Q: What is the target, and how does the starting design sit on it?

A: The target is the bacterial small ribosomal subunit protein uS9. Every structure and outcome here is a computational prediction, not an assay result.

Q: The target sequence is: MAATNTNYGTGRRKSAVARVWIQPGEGKITINGREFAHYLGRPVLEILVKSPLVHLGMEGRWDVKATTKGGGITGQAGAIKLGISRALVEYDETLRKELRAGGFLTRDPRIKERKKYGRKKARRGFQFVKR

The starting minibinder is: GEEEEEEEDEGPLEAADADEFLQETVELMREIVRLLRRRGGPEAPETQRKVRGIVRSEMRRLRRRLPGYSEEELEELRREVLAQ

The two are predicted to dock like this:
């Protein structure tokens, strides 16, 4: 290991895969060679990606580089989140318990909480005729 | 200015794509609301403000992409996201 200040993790969400490297720094995050907010394009995804570091109070101490493959942008953000969490555990195994308690080390959060949302009109088989 | 370039196609989605887009967006909103509430406390005013702001932004996106959904349907979804 040529750089002792770099740690690595991978993550998956749905069909997306992420490879994540972290190193001490000032909170810079890049994804596929782009600044992460520019790459993600949505504040909700920015929050998702930063959440492991924010949970640990470390957001200003680590630089993150990620590459992603597959899936949509939302899945990629989830994959990066898991990858960051795993890289942090590689850095310091004592973080595992706190990250797991926050749900950052599970590939798919609570499945029993998953609920389908969709057009109920299609289920009813009826429609309104507006005249 | 450096306004959002929203002239990208933000027009209505086809019905099949609309359901998938809705599902992904609602799941994302639910996950973010959970994260914000856990970190800041569900009753803290700043947490509630952040949650409402994020949900408002995403509901605006849903309304823009899914014009076939009624205001009642979208409001029901908003309530379910916030009630978790």
């Amino acid at each position: 290991m040529a750089a002792t200040n770099t740690n690595y993790g991978t993550g998956r969400r749905k069909s997306a895969v992420a490879r994540v490297w972290i190193q001490p720094g000032e909170g810079k995050i890049t994804i596929n060679g782009r600044e992460f907010a520019h790459y993600l394009g949505r504040p909700v995804l920015e929050i998702l990606v930063k959440s492991p570091l924010v949970h640990l109070g470390m957001e200003g101490r680590w630089d993150v580089k990620a590459t992603t493959k597959g899936g949509g942008i939302t899945g990629q953000a989830g994959a990066i989140k898991l990858g960051i969490s795993r890289a942090l555990v590689e850095y310091d195994e004592t973080l595992r318990k706190e990250l797991r308690a926050g749900g950052f080390l599970t590939r798919d959060p609570r499945i029993k909480e998953r609920k389908k949302y969709g057009r109920k009109k299609a289920r009813r088989g009826f429609q309104f005729v507006k005249r | 200015g450096e306004e959002e370039e929203e002239e990208e196609d933000e027009g209505p989605l086809e019905a099949a794509d609309a359901d998938e887009f809705l599902q992904e967006t609602v799941e994302l909103m639910r996950e973010i609301v959970r994260l914000l509430r856990r970190r800041g406390g569900p009753e803290a005013p700043e947490t509630q403000r952040k949650v409402r702001g994020i949900v408002r932004s995403e509901m605006r996106r849903l309304r823009r992409r899914l014009p076939g959904y009624s205001e009642e349907e979208l409001e029901e979804l908003r309530r379910e996201v916030l009630a978790q």

Which residues meet?

A: Binder L28, I32 and L35 in helix 1, with I54 in helix 2, cover a largely hydrophobic patch including target V44, I47 and L48. Binder E31 and E58 form salt bridges with target K81 and R42. Binder Q23, V26, R30 and L77 surround target Y117, in a loop.

Q: If the binder carries I32V, does its binding get stronger?

A: Yes, much stronger by prediction, and this becomes the best design so far. Valine in helix 1 touches target V44, I47 and L48, as isoleucine does, but the binder shifts and its R39 gains a hydrogen bond to the target's V54 backbone. Losing one methyl group may let the helix settle more snugly.

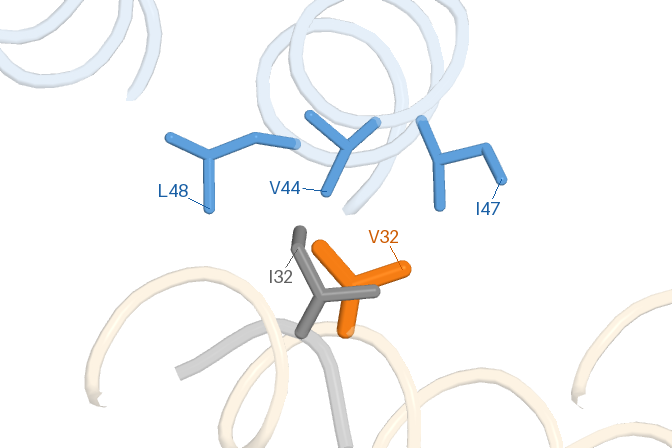
I32V beside target V44, I47 and L48, with the old side chain gray, the new one orange and the target blue. Throughout, dashed lines are the polar contacts of just the one model drawn; some don't hold up in repeat predictions, and the text doesn't count them.

Q: Do L28V, V32W and E58F together hold the target more firmly than the best design so far?

A: No, far less firmly in the model. All three positions leave the patch around target V44 for another surface including W21 and K65, and the R42 salt bridge disappears. Tryptophan may be too bulky for the original site, though the trial doesn't isolate it.

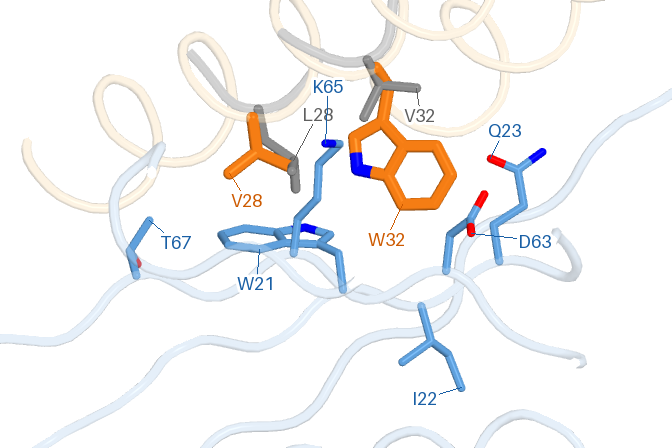
V32W and L28V near target W21, I22, D63 and K65, with the old binder laid onto the new pose.

Q: Before I order A15P, does it hurt binding?

A: No, it is predicted to be essentially neutral, and alanine stays. Neither residue makes lasting contact with the target from this spot in helix 1.

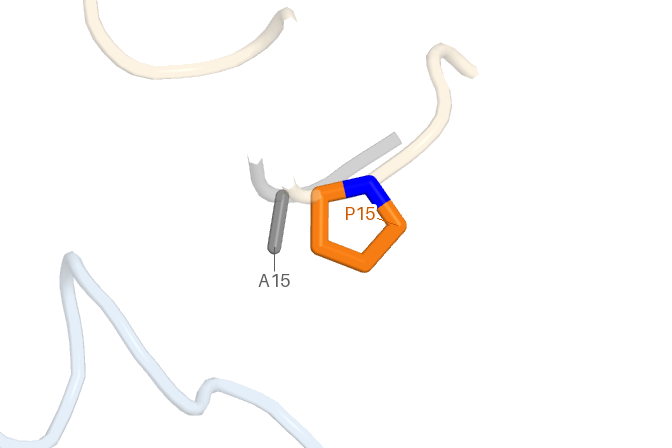
A15P, with no target residue close enough to draw.

Q: Is the variant with V32I, K50A and G68E a weaker or stronger partner?

A: Weaker, the prediction suggests. I32 keeps the same hydrophobic neighbors and A50 in helix 2 stays off the target. The loop's E68 gains a backbone hydrogen bond to target R119, and binder L22 reaches target Y117. Those gains don't explain a decline, but the first trial makes the restored isoleucine a likely suspect.

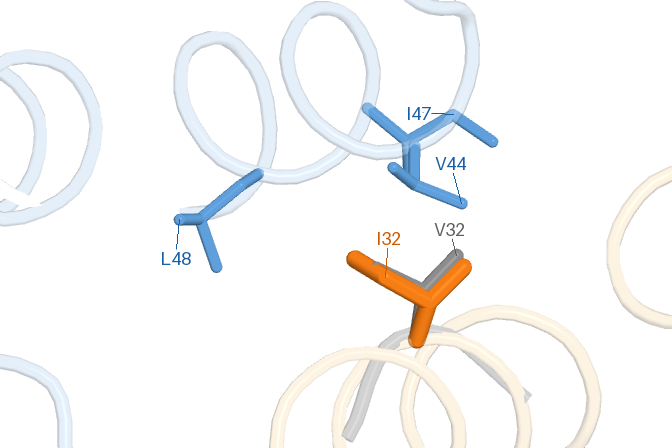
V32I beside target V44, I47 and L48.

Q: Would V32Y, I54L and E58Y strengthen binding?

A: No, predicted binding weakens sharply, and the variant has no reliable placement, so its contacts are unknown. All three original residues touch target V44. The tyrosines could crowd that spot, and E58Y removes the charge that pairs with target R42.

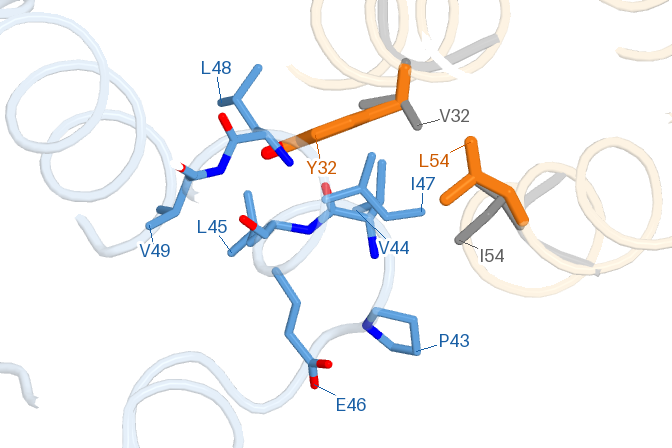
V32Y and I54L near target P43, V44, I47 and L48, with the variant laid onto the earlier design's pose.

Q: Does E5S leave the target bound more firmly?

A: No, about as firmly in the model, so it is not kept. Position 5 lies in the binder's acidic opening loop, where neither side chain engages the target consistently.

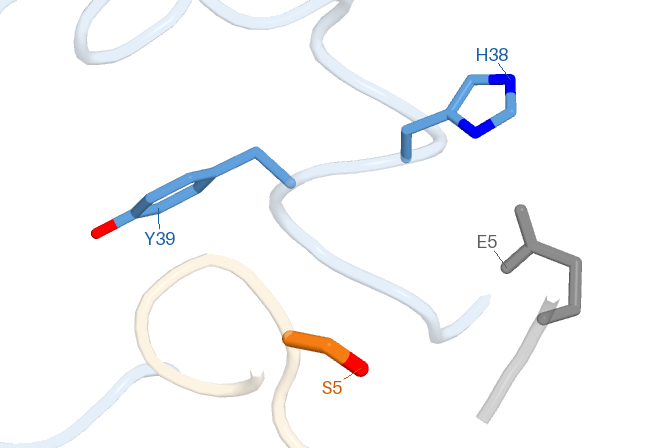
E5S near target H38 and Y39, with the old binder laid onto the new pose.

Q: Does combining D19E, L35F and R39V hurt binding?

A: No, it is predicted to help, and this becomes the best design so far. All three lie in helix 1. L35 touches target S51 and F104, while the broader F35 ring also reaches I47, V54 and H55. V39 gives up arginine's contacts with V54, and position 19 trades a glancing contact with target R119 for one with K116. Phenylalanine plausibly drives the gain, but it is not tested alone.

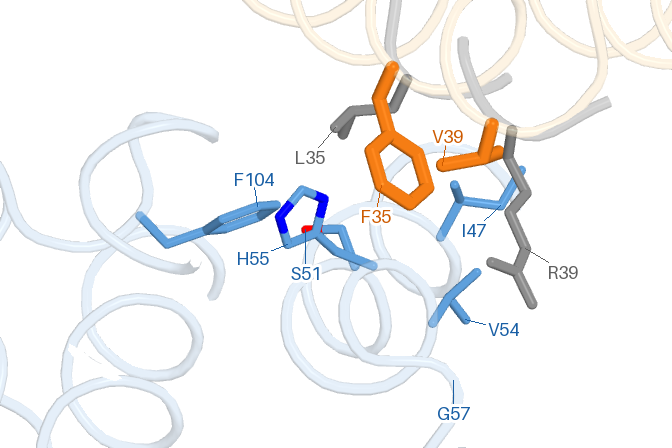
L35F and R39V near target I47, S51, V54, H55 and F104.

Q: Is the E80D variant a weaker or stronger partner?

A: Apparently neither, by prediction, so E80 stays. Both acids only graze target Y117 from helix 3. A shift brings binder L22 against that ring, without evident benefit.

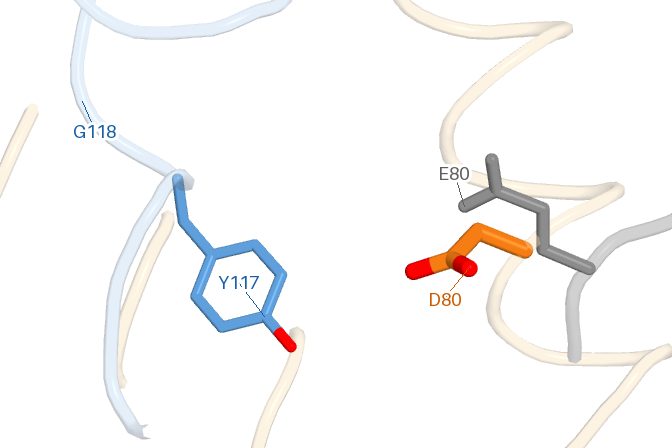
E80D near target Y117 and G118.

Q: If the binder carries E14D, L77V and E80D, does binding strengthen?

A: No, computed binding stays about the same, and none is kept. The loop's D14 remains off the target. In helix 3, V77 keeps target Y117 but loses G118, while D80 gains a salt bridge with K115 and a hydrogen bond to Y117. Binder Q23 and R30 lose their hydrogen bonds to Y117, so gains and losses may cancel.

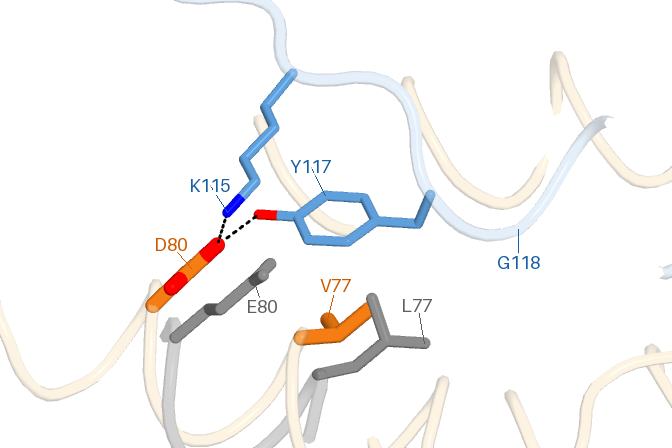
E80D and L77V near target K115, Y117 and G118.

Q: Do E2I, A15Q and R38Q give a firmer hold?

A: No, the modelled hold is similar, so the best design so far stands. Positions 2 and 15 stay off the target. R38 in helix 1 hydrogen-bonds to the target's G102 backbone, whereas the shorter glutamine only brushes G102 and H55. Binder L28 loses target L48, but a new salt bridge from binder E31 to target R13 may compensate.

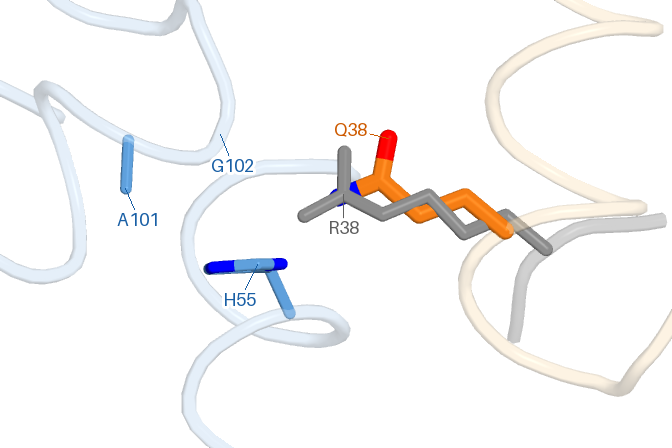
R38Q near target H55, A101 and G102.

Q: Do A15I, E27I and L36F hurt binding?

A: Yes, predicted binding suffers. Along helix 1, I15 finds no lasting partner, I27 touches target I111 instead of skimming R13 and Y117, and F36 meets target I47 as leucine does. The binder shifts, and its Q23, E24 and L28 lose contact with target K116, T74 and L48, respectively. The added bulk may unsettle the helix, but no single mutation can be blamed.

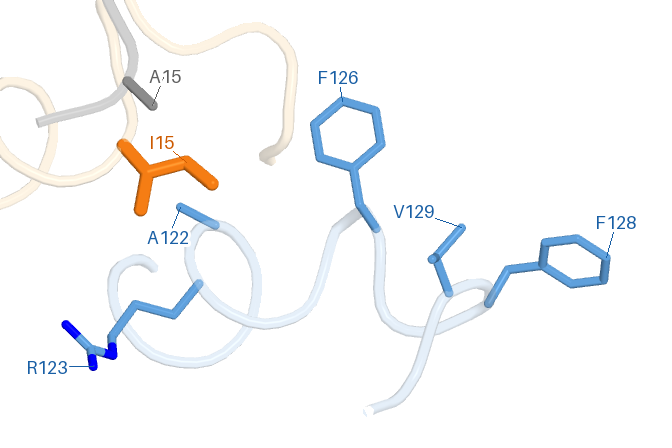
A15I near target R123, F126 and F128.

Q: Does E27D make a weaker or stronger partner?

A: Neither, the model suggests, so E27 stays. The shorter acid gives up faint contacts with target R13 and Y117. Binder Q23 and R30 also lose their hydrogen bonds to Y117, which suggests those bonds are dispensable.

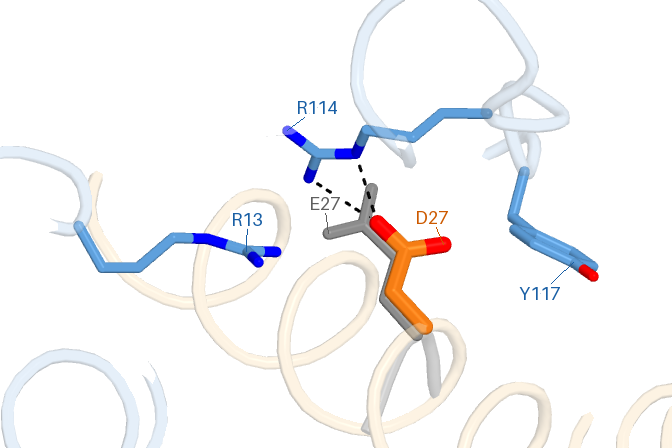
E27D near target R13, R114 and Y117.

Q: Would E24K, R61W and Y69F make binding stronger?

A: No, it is expected to weaken. In helix 1, E24's salt bridge with target K14 becomes a meeting of two positive charges. In helix 2, W61 still touches target R42 and removes a like-charge pairing, while the loop's F69 loses tyrosine's contacts with target R119 and F128. The charge reversal and lost contacts probably outweigh any relief at R42.

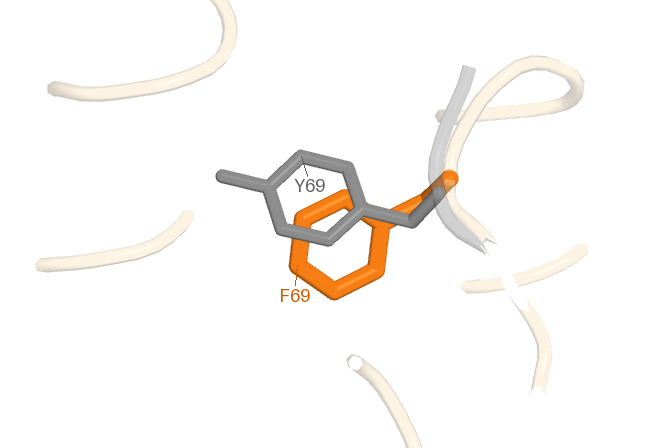
Y69F, with the old binder laid onto the new pose and no target residue close enough to draw.

Q: Do L28R, I54W and E73N leave the target more firmly bound?

A: No, far less firmly by prediction, with no dependable binding arrangement. L28 ordinarily rests against target V44, L45 and L48, I54 against P43 and V44, and E73 in helix 3 against F126. A charge on the hydrophobic patch and a large ring beside it could each be disruptive.

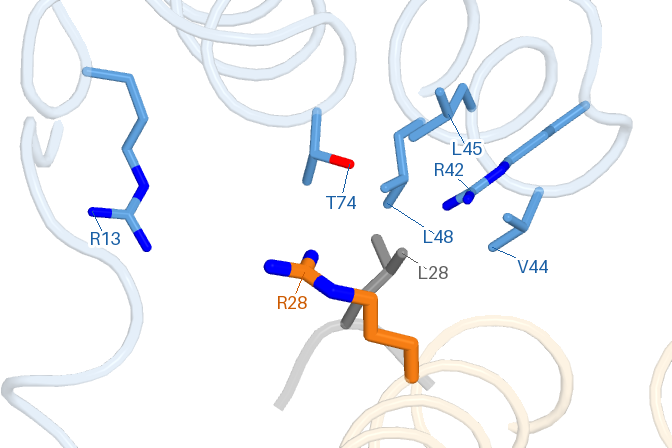
L28R near target R13, R42, V44, L45, L48 and T74.

Q: Does E6A hurt binding?

A: No, its computed effect is essentially neutral, and it is not kept. Neither residue engages the target from the opening loop. The binder shifts and its E27 forms a salt bridge with target R110, to no clear advantage.

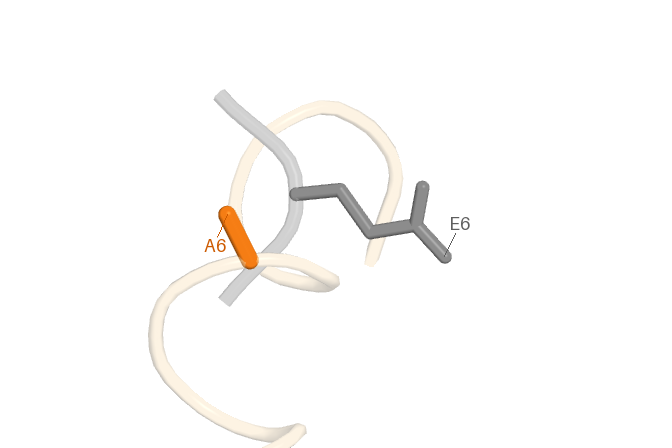
E6A, with the old binder laid onto the new pose and no target residue close enough to draw.

Q: Is the variant with R30W, E31W and V32L weaker or stronger?

A: Weaker, according to the prediction. W30 leaves target Y117 for K130, losing arginine's hydrogen bond. W31 adds target S51 and F104 but cannot form a salt bridge with K81. L32 keeps valine's neighbors with more bulk. The lost charge pair or crowding along helix 1 could explain the decline.

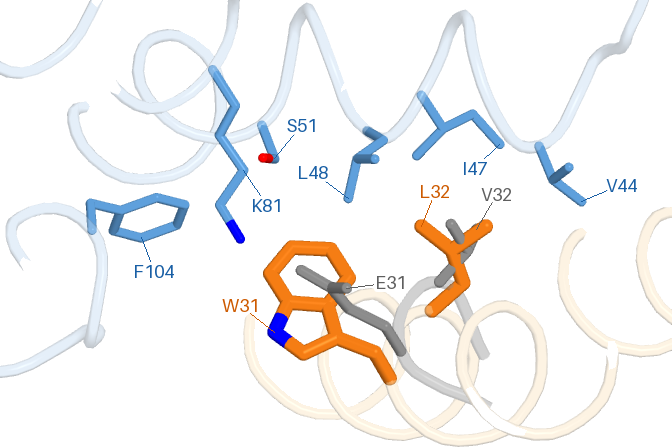
E31W and V32L near target V44, I47, L48, S51, K81 and F104.

Q: Which design comes out best overall?

A: The one carrying D19E, I32V, L35F and R39V. It is predicted to bind far better than the start, with a confidently modelled interface.

Its sequence is: GEEEEEEEDEGPLEAADAEEFLQETVELMREVVRFLRRVGGPEAPETQRKVRGIVRSEMRRLRRRLPGYSEEELEELRREVLAQ

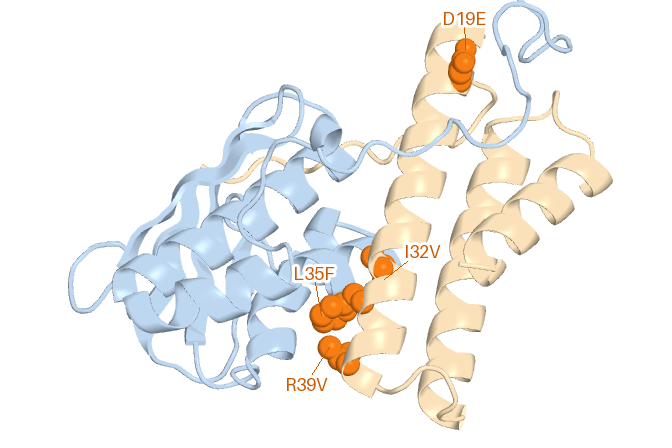
The final complex, with the target pale blue, the binder pale orange and side chains that differ from the start as orange spheres.

Q: What does this target want from a binder?

A: The predictions favor a close hydrophobic fit over target V44, I47 and L48. That means a small valine at binder position 32, the only gain isolated by a single mutation, flanked by aliphatic L28, L36 and I54. They also favor a design with aromatic F35 reaching target H55 and F104.

Around that core, the favored design pairs acidic binder E24, E31 and E58 with target K14, K81 and R42. Binder V26, R30, Y69 and L77 meet the loop around target Y117, where contacts seem more interchangeable. Mutations in the binder's opening loop make little predicted difference.

The predictions discourage anything larger than valine at 32. They also argue against a charge at 28, a bulky ring at 54 and losing those three acids, though these changes appear only in combination with others.